# Designing a three-helix minibinder against a PadR N-terminal domain: what each mutation does

The target is the N-terminal domain of a PadR-family transcription regulator from Gammaproteobacteria, a family best known for DNA-binding repressors. The chemical problem is a mixed surface. One target helix offers greasy side chains (Val129, Leu130, Leu133, Val137, Phe140), but His122, Arg126 and Lys147 lie close to that strip. A second patch, around Tyr19, Tyr24 and Leu27, has Arg15 at its edge. A binder has to bury the grease without stranding the charges.

Target sequence: MLKKLLLLGLLRDQRMHGYGLMGYLKLHETSGSAIGKSNAYRLLRVMEDEGLIKSSAEKEGNRPERHVYEVTAKGDEYFLDNLRKTLATDTTSDQPGISVLEFVDSLAPVVAAEHLAMRRAHVATRHSVLAGLPDDVKAFLPALGLKLRITEVELEWLDAKLAELEAQLNAESSVNQQLGTG

The binder is a 92-residue minibinder with three helices.

Starting binder: MDELEKIAEELKEAFVEMMKKALKALKENNSPDKRQELHEEFMKLLEEFLEEAKKELGDEEDKAEIKYLLKLMVEIFDEFISMVVSKIKKNR

This is the structural model for those sequences.
Amino acid sequence: MLKKLLLLGLLRDQRMHGYGLMGYLKLHETSGSAIGKSNAYRLLRVMEDEGLIKSSAEKEGNRPERHVYEVTAKGDEYFLDNLRKTLATDTTSDQPGISVLEFVDSLAPVVAAEHLAMRRAHVATRHSVLAGLPDDVKAFLPALGLKLRITEVELEWLDAKLAELEAQLNAESSVNQQLGTG
Amino acid sequence: MDELEKIAEELKEAFVEMMKKALKALKENNSPDKRQELHEEFMKLLEEFLEEAKKELGDEEDKAEIKYLLKLMVEIFDEFISMVVSKIKKNR
Repeated sequence: MLKKLLLLGLLRDQRMHGYGLMGYLKLHETSGSAIGKSNAYRLLRVMEDEGLIKSSAEKEGNRPERHVYEVTAKGDEYFLDNLRKTLATDTTSDQPGISVLEFVDSLAPVVAAEHLAMRRAHVATRHSVLAGLPDDVKAFLPALGLKLRITEVELEWLDAKLAELEAQLNAESSVNQQLGTG
Repeated sequence: MDELEKIAEELKEAFVEMMKKALKALKENNSPDKRQELHEEFMKLLEEFLEEAKKELGDEEDKAEIKYLLKLMVEIFDEFISMVVSKIKKNR
């Protein structure tokens, strides 16, 4: 569903060769959102069978014949219809890593602090990249402002949690120091 | 750690310059061939930084930080190109 929606969005204002689509899918594979090549060709075939896209053969010189994909009128309707539904109903912020934070207290405080500091560094990196984009670039990324605010909220939460864990570690150290002075 | 920070800062600067270049180029020529050219240039840039990170960083955690940064940049670049092309076509 979401992968079909994103591919249609990419294709709807342009034609793309199959090679270009495979390049795009390889990039998502590298990023951890991968579709394998065989699964990618299967998705394209399913979408063509559903009439959402169409292919045509192109030959350029001595190169092997290649397919170019275009969004059909049906595919455009599918995209817009599903975009409207997704905007209205998919309210999850897509934060699968947040659920694991429910179990932080299962770790010793020093271990939890170490790993949450690493997490904070990743969120700070995301914030830095997004915040550093030029204004004219940002104007073309309408969801960027929301993504930036999400990273700010995450940093605030992590800072508070790390401070809590640090205070707990300091209290443990103070108790041990008092007991050791006997 | 200083080497991780140095590579990361250089990569972020290169990314910003690539984004500016892509925007300027697409305003002049938003053909499919131009988009593919920009994408290939972007991927080559990222591969060069990945190879540098592999050579200069000995720590697997440091290499993972660079890979995380690269992943983020790919997602941003792909969204950006798509949105620029879409908005330029609408305004014409």

Every structure and every binding effect here is a computed estimate, and none has been tested at the bench. Each round modifies the working design, which changes only when a round is predicted to improve on it.

## Lys12Arg and Lys87Leu

The short version for Lys12Arg plus Lys87Leu: likely worse binding than the starting design. Lys12, on helix 1, hydrogen-bonds to the target's Ser128 and rests against Val129; Arg12 keeps only Val129. Lys87, late in helix 3, hydrogen-bonds to the backbone of Ala139 and lies along Phe140; Leu87 keeps only Phe140. Two lost polar contacts may explain the drop, but the round can't apportion blame. Neither mutation is kept.

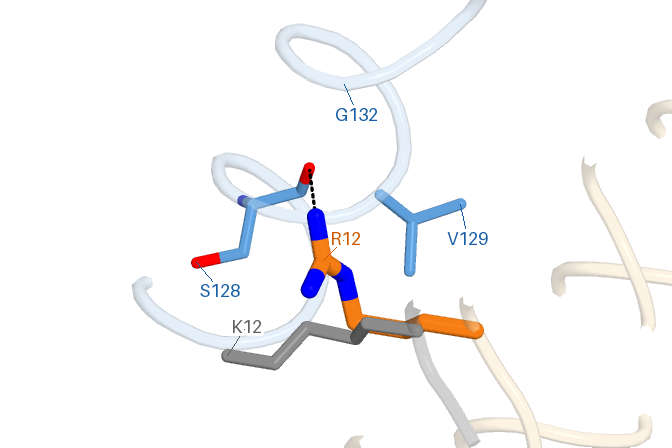
Close-up of Lys12Arg, with the old side chain in gray, the new one in orange and the target's Ser128, Val129 and Gly132 in blue. Here and below, any dashes link polar atoms that lie close in one sampled model; the text follows the consensus of the predictions, so the two can differ.

## Leu72Gln and Val74Phe

Predicted outcome of Leu72Gln with Val74Phe: destabilizes the complex with the target, by a wide margin. Both sit on helix 3, where Leu72 covers the target's Arg126 and Val129 and Val74 touches Leu27. The model finds no placement it trusts for the double mutant, so there are no new contacts to read. Gln72 does put a polar group where a greasy one met Val129, which is a possible cause. Both revert.

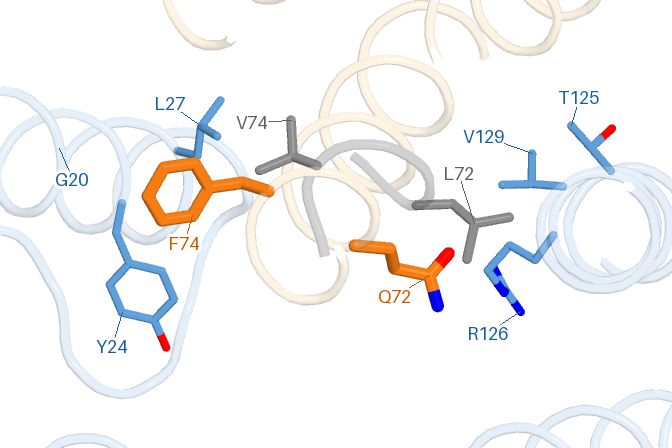
Close-up of Leu72Gln and Val74Phe, with the target's Gly20, Tyr24, Leu27, Thr125, Arg126 and Val129.

## Val16Asn and Arg35Ile

The way I see it, Val16Asn plus Arg35Ile is a predicted gain for binding, and a clear one. On helix 1, Val16 leans on the target's Pro134; Asn16 still does, and its side chain adds a hydrogen bond to the backbone of Gly132. On helix 2, Arg35 gives up a hydrogen bond to Gln14, and Ile35 only grazes that residue. Binder Ile76 also picks up Leu133. The new polar contact at 16 plausibly helps, though the pair is never split. Both mutations carry forward.

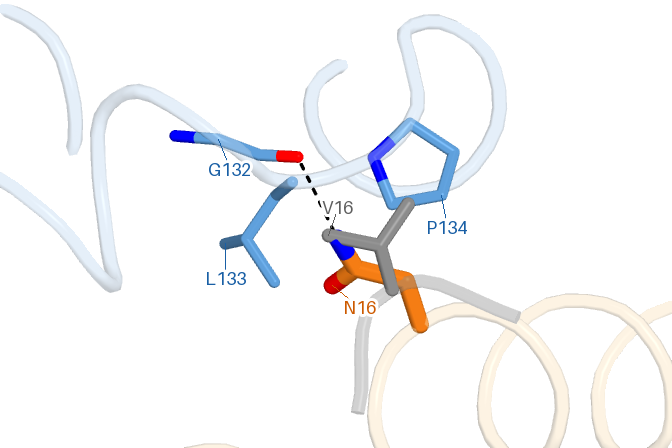
Close-up of Val16Asn, with the target's Gly132, Leu133 and Pro134.

## Met83Asn and Val84Tyr

With Met83Asn and Val84Tyr in place, the binder is predicted to match the working design. Both are on helix 3. Met83 touches the target's Pro142; Asn83 stays there and hydrogen-bonds to the backbone of Phe140. Tyr84 covers Phe140 just as Val84 does. Elsewhere, Glu79 loses its contact with Leu141 while Leu23 gains Val137, so small gains and losses may cancel. The working design stays as it is.

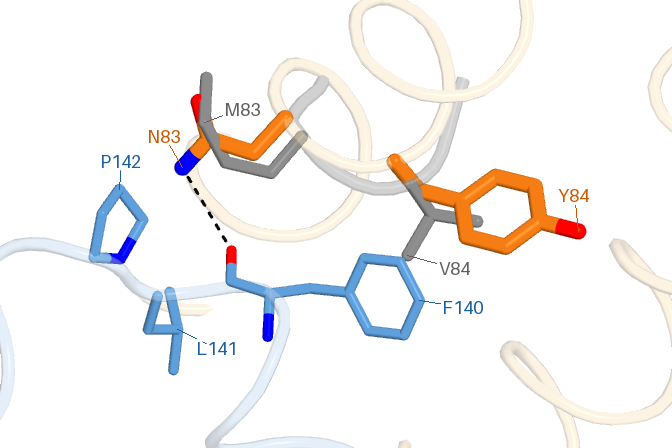
Close-up of Met83Asn and Val84Tyr, with the target's Phe140, Leu141 and Pro142.

## Met43Tyr and Leu72Val

The Met43Tyr and Leu72Val variant, modelled in complex with the target, is seemingly no different as a binder. On helix 2, Met43 sits against the target's Leu27, and Tyr43 finds no lasting partner. On helix 3, Val72 keeps Arg126 and adds Val129. The whole binder resettles: Lys12, Glu65 and Tyr68 lose hydrogen bonds, while Met19 and Leu23 gain greasy contacts. That trade could account for the flat result. Neither mutation is adopted.

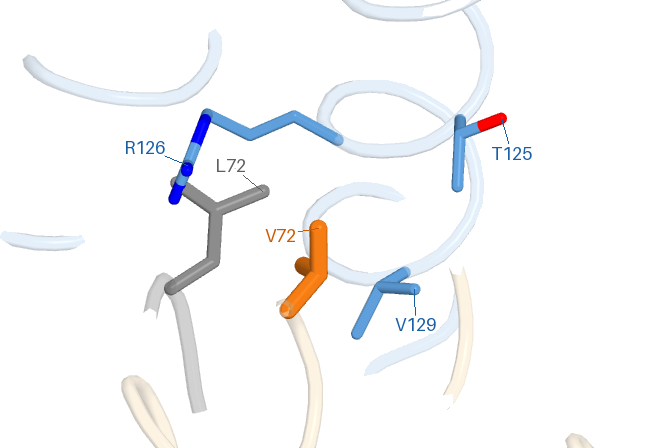
Close-up of Leu72Val, with the target's Thr125, Arg126 and Val129.

## Met43Ile and Glu75Ala

Introducing Met43Ile and Glu75Ala into the binder keeps its predicted affinity for the target about where it was. Ile43 swaps Met43's contact with Leu27 for Gly23 and Lys26. Glu75, on helix 3, is only within grazing distance of the target's His28, and Ala75 touches nothing. One greasy side chain replaces another at 43, and little is at stake at 75. The working design is unchanged.

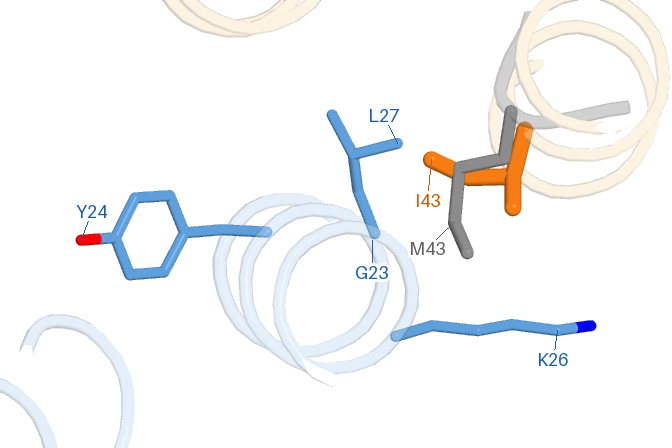
Close-up of Met43Ile, with the target's Gly23, Tyr24, Lys26 and Leu27.

## Lys71Leu and Met83Leu

The short version for Lys71Leu plus Met83Leu: likely no change. Both are on helix 3. Lys71 lies against the target's Ser31, whereas Leu71 turns to Leu27. Met83 touches Pro142, whereas Leu83 meets Leu141, and Glu79 lets go of Leu141. Contacts are exchanged rather than added, which fits a neutral prediction. Both mutations are dropped.

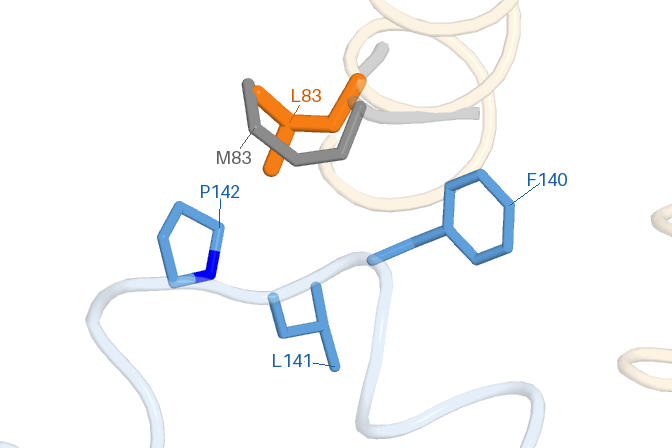
Close-up of Met83Leu, with the target's Phe140, Leu141 and Pro142.

## Gln36Thr and Leu72Trp

Predicted outcome of Gln36Thr with Leu72Trp: destabilizes the complex with the target, severely. On helix 2, Thr36 sits against the target's Tyr19, which Gln36 only brushes. Trp72 holds Arg126 and adds Val129, so the local contacts look fine. Elsewhere, Glu65 loses its hydrogen bond to His122 and Ile76 loses Leu133. Trp is much larger than Leu, so crowding is a reasonable guess, but the contacts don't prove it. Neither is kept.

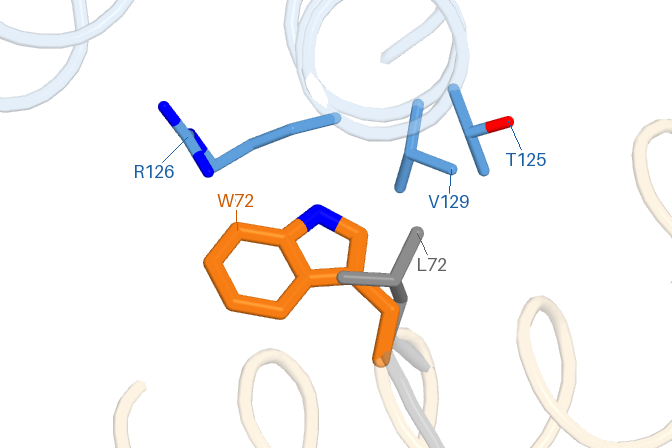
Close-up of Leu72Trp, with the old binder laid onto the new pose and the target's Thr125, Arg126 and Val129 shown.

## Glu79Asp and Lys87Leu

The way I see it, Glu79Asp plus Lys87Leu is a predicted loss for binding. On helix 3, Asp79 keeps the salt bridge to the target's Lys147 but, being shorter, loses Leu141. Leu87 remains on Phe140, as Lys87 does. Lys12 also drops its hydrogen bond to Ser128. Losing Lys87's charge may matter, since Leu87 appears in two losing pairs, but neither pair isolates it. The working design stands.

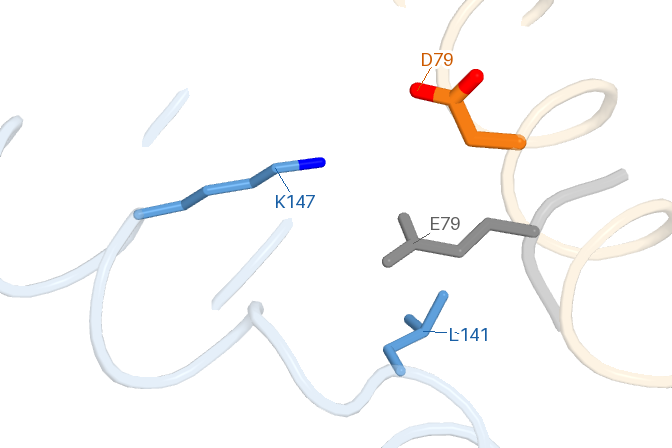
Close-up of Glu79Asp, with the target's Leu141 and Lys147.

## Ile35Met and Ile81Met

With Ile35Met and Ile81Met in place, the binder is predicted to match the working design. Ile35, on helix 2, grazes the target's Gln14, and Met35 grazes Met16 instead. Ile81, on helix 3, also skims Gln14, and Met81 reaches nothing. These are greasy-for-greasy swaps at the fringe, so a flat result is unsurprising. Both are set aside.

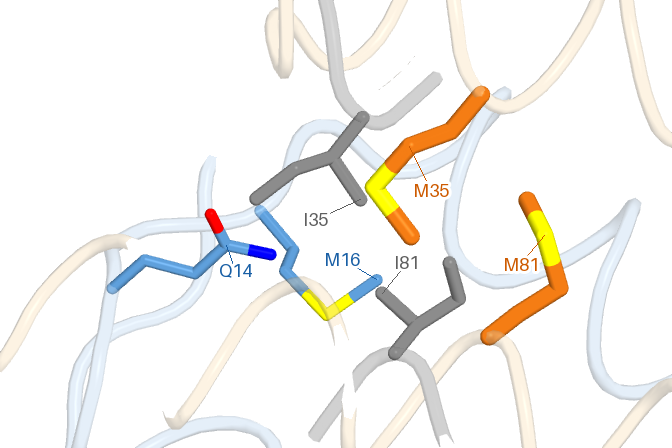
Close-up of Ile35Met and Ile81Met, with the target's Gln14 and Met16.

## Leu23Tyr and Ile76Met

The Leu23Tyr and Ile76Met variant, modelled in complex with the target, is seemingly a much weaker binder. Leu23, on helix 1, sits against the target's Asp136 and Phe140; Ile76, on helix 3, covers Leu130 and Leu133. No reliable placement emerges for the mutant, so its contacts can't be compared. Both positions face the greasy strip, where a change of size or polarity could be costly. The two revert.

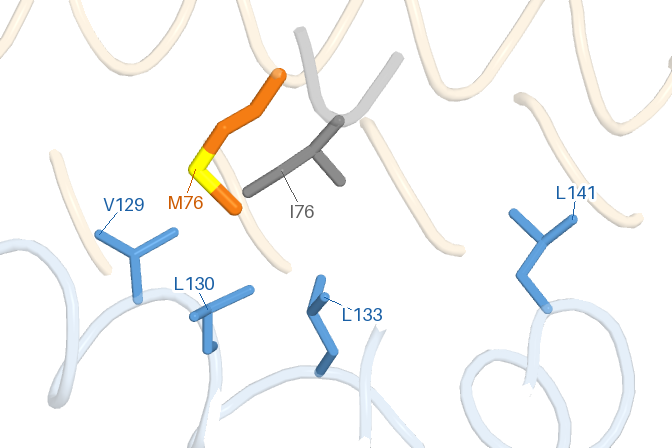
Close-up of Ile76Met, with the target's Val129, Leu130, Leu133 and Leu141.

## His39Tyr and Phe80Leu

Introducing His39Tyr and Phe80Leu into the binder raises its predicted affinity for the target, a clear step up. On helix 2, His39 has no settled partner, while Tyr39 covers the target's Gly23, Tyr24 and Leu27. On helix 3, Phe80 gives up firm contact with Val137 and Phe140, and Leu80 merely skims Phe140 and Leu141. The binder resettles, with Leu23 reaching Val137 and Asn30 reaching Arg15. Tyr39's broad aromatic face plausibly helps, though the pair isn't separated. Both join Asn16 and Ile35 in the working design.

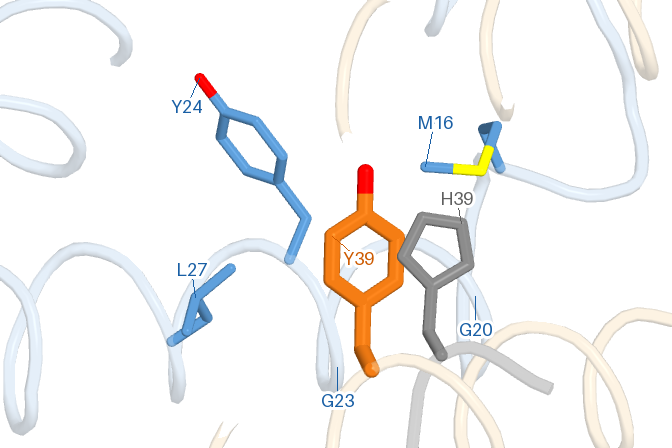
Close-up of His39Tyr, with the target's Met16, Gly20, Gly23, Tyr24 and Leu27.

## Gln36Glu and Ile76Val

The short version for Gln36Glu plus Ile76Val: likely worse binding. Glu36 keeps Gln36's contact with the target's Tyr19 and adds Gly20, including a hydrogen bond to its backbone. Val76, being smaller, holds Leu133 but loses Leu130. Lys12 and Phe15 both come off Val129. The thinner greasy contact is a likely contributor, but the round doesn't isolate it. Neither mutation is kept.

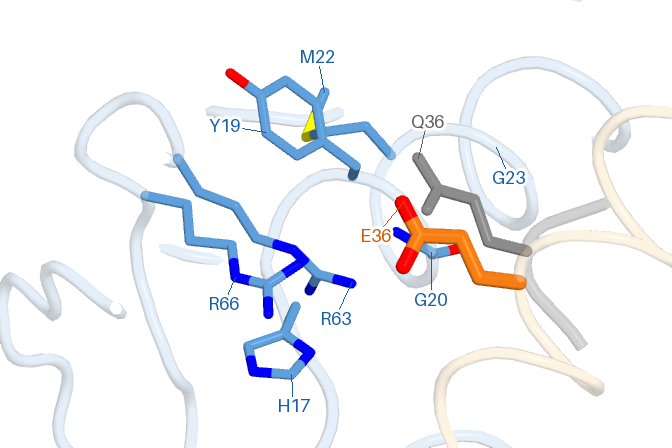
Close-up of Gln36Glu, with the target's His17, Tyr19, Gly20, Met22, Gly23, Arg63 and Arg66.

## Leu50Ile and Tyr68Ser

Predicted outcome of Leu50Ile with Tyr68Ser: destabilizes the complex with the target, heavily. On helix 2, Leu50 sits against the target's Ile35, but Ile50 only skims Thr30. On helix 3, Tyr68 hydrogen-bonds to the backbone of His122 and covers His122 and Thr125; Ser68 is too small to keep any of this. Glu65 and Leu69 move onto Thr125, while three binder residues leave Arg15. Losing the aromatic ring is a plausible main cost, though Ile50 may share it. Both revert.

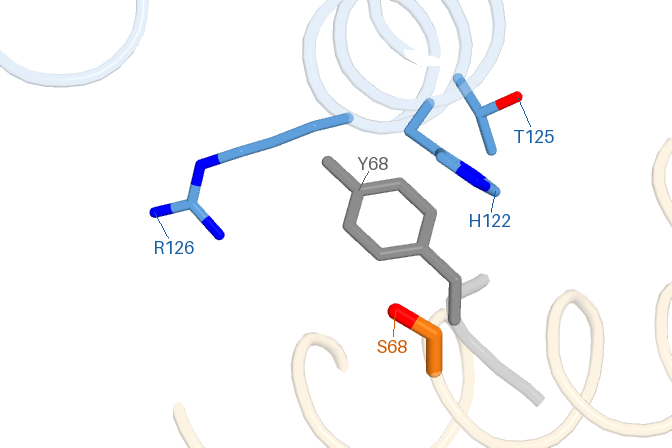
Close-up of Tyr68Ser, with the target's His122, Thr125 and Arg126.

## Leu23Phe and Pro32Asp

The way I see it, Leu23Phe plus Pro32Asp is a predicted loss for binding, and a large one. Phe23 touches the same target residues as Leu23: Asp136, Val137 and Phe140. Asp32, on helix 2, still meets Arg15, as Pro32 does. Nearby, Asn30 loses Arg15 and Asp33 loses its salt bridge to Arg63. Those losses point the right way, but the contacts don't really explain so big a drop. The working design holds.

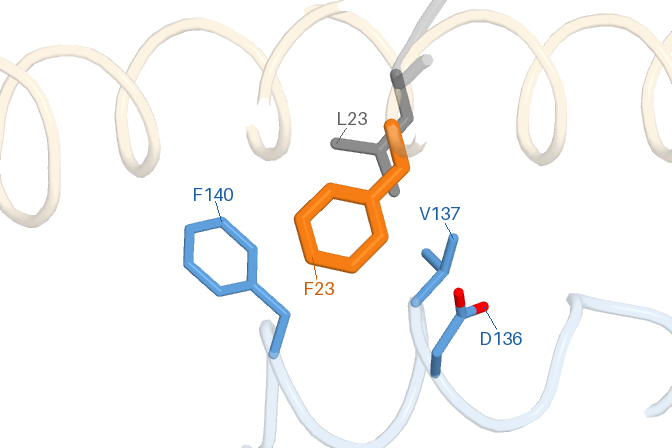
Close-up of Leu23Phe, with the target's Asp136, Val137 and Phe140.

## Gln36Glu and Ala64Asn

With Gln36Glu and Ala64Asn in place, the binder is predicted to underperform the working design. Glu36 again touches the target's Tyr19 and Gly20. Position 64, on helix 3, has no settled target contact with either residue. The binder shifts, Phe15 leaves Val129, Asn30 and Ile35 leave Arg15, and Asp33 ends up near the target's Glu60, acid against acid. Glu36 adds a negative charge with no basic partner in its contacts, which may be why both pairs containing it lose. Neither mutation is kept.

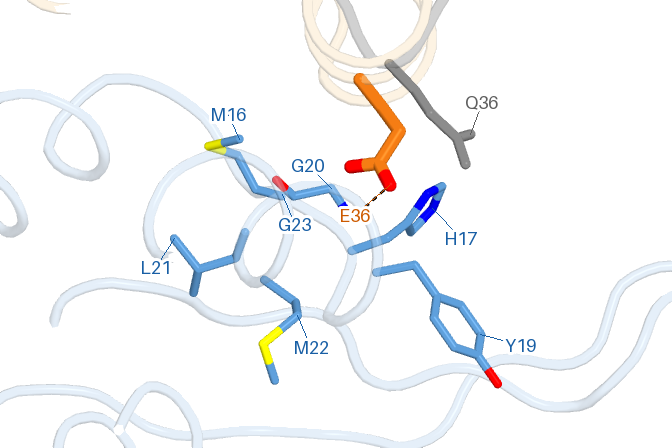
Close-up of Gln36Glu, with the target's Met16, His17, Tyr19, Gly20, Leu21, Met22 and Gly23.

## Where the working design ends up

The overall best is the starting binder plus Val16Asn, Arg35Ile, His39Tyr and Phe80Leu, predicted to bind far better than the start.

Best design: MDELEKIAEELKEAFNEMMKKALKALKENNSPDKIQELYEEFMKLLEEFLEEAKKELGDEEDKAEIKYLLKLMVEIFDELISMVVSKIKKNR

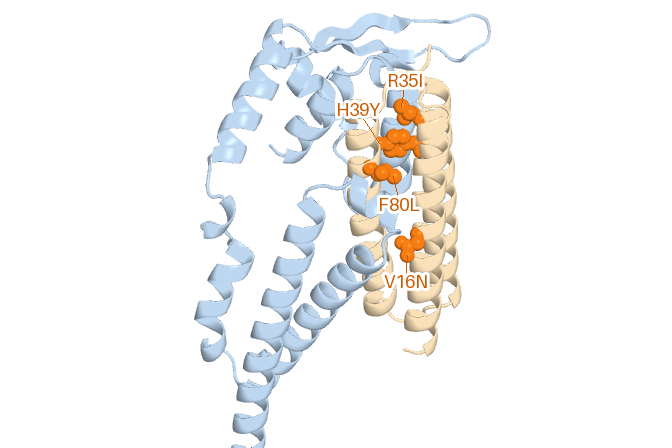
The whole final complex, with the target in pale blue, the binder in pale orange and the side chains that differ from the start as orange spheres.

## What this target wants from a binder

The predictions favor a greasy core against the target's Val129, Leu130, Leu133, Val137 and Phe140. Phe15, Met19 and Leu23 supply it from helix 1, Leu72 and Ile76 from helix 3. Keep Leu at 23 and Ile at 76: every pair that changes either is predicted to lose, though none isolates it. Position 72 seems to accept Val, while the pairs with Gln or Trp fare badly.

Around that core, polar side chains need real partners. Asn16 on Gly132's backbone and Lys12 on Ser128 are good models, and Glu79 pairs with Lys147. Lys87 looks worth keeping. Tyr68 gives His122 and Thr125 both a ring and a hydrogen bond, so a small residue there is a poor bet.

On helix 2, an aromatic Tyr39 suits the patch of Gly23, Tyr24 and Leu27, and a neutral Gln36 beside Tyr19 looks safer than Glu. Near Arg15, Asn30, Pro32 and Ile35 form a snug edge, and the one pair that puts an acid at 32 loses badly. Positions 43, 71, 83 and 84 look tolerant, which makes them better places to tune other properties than to seek affinity.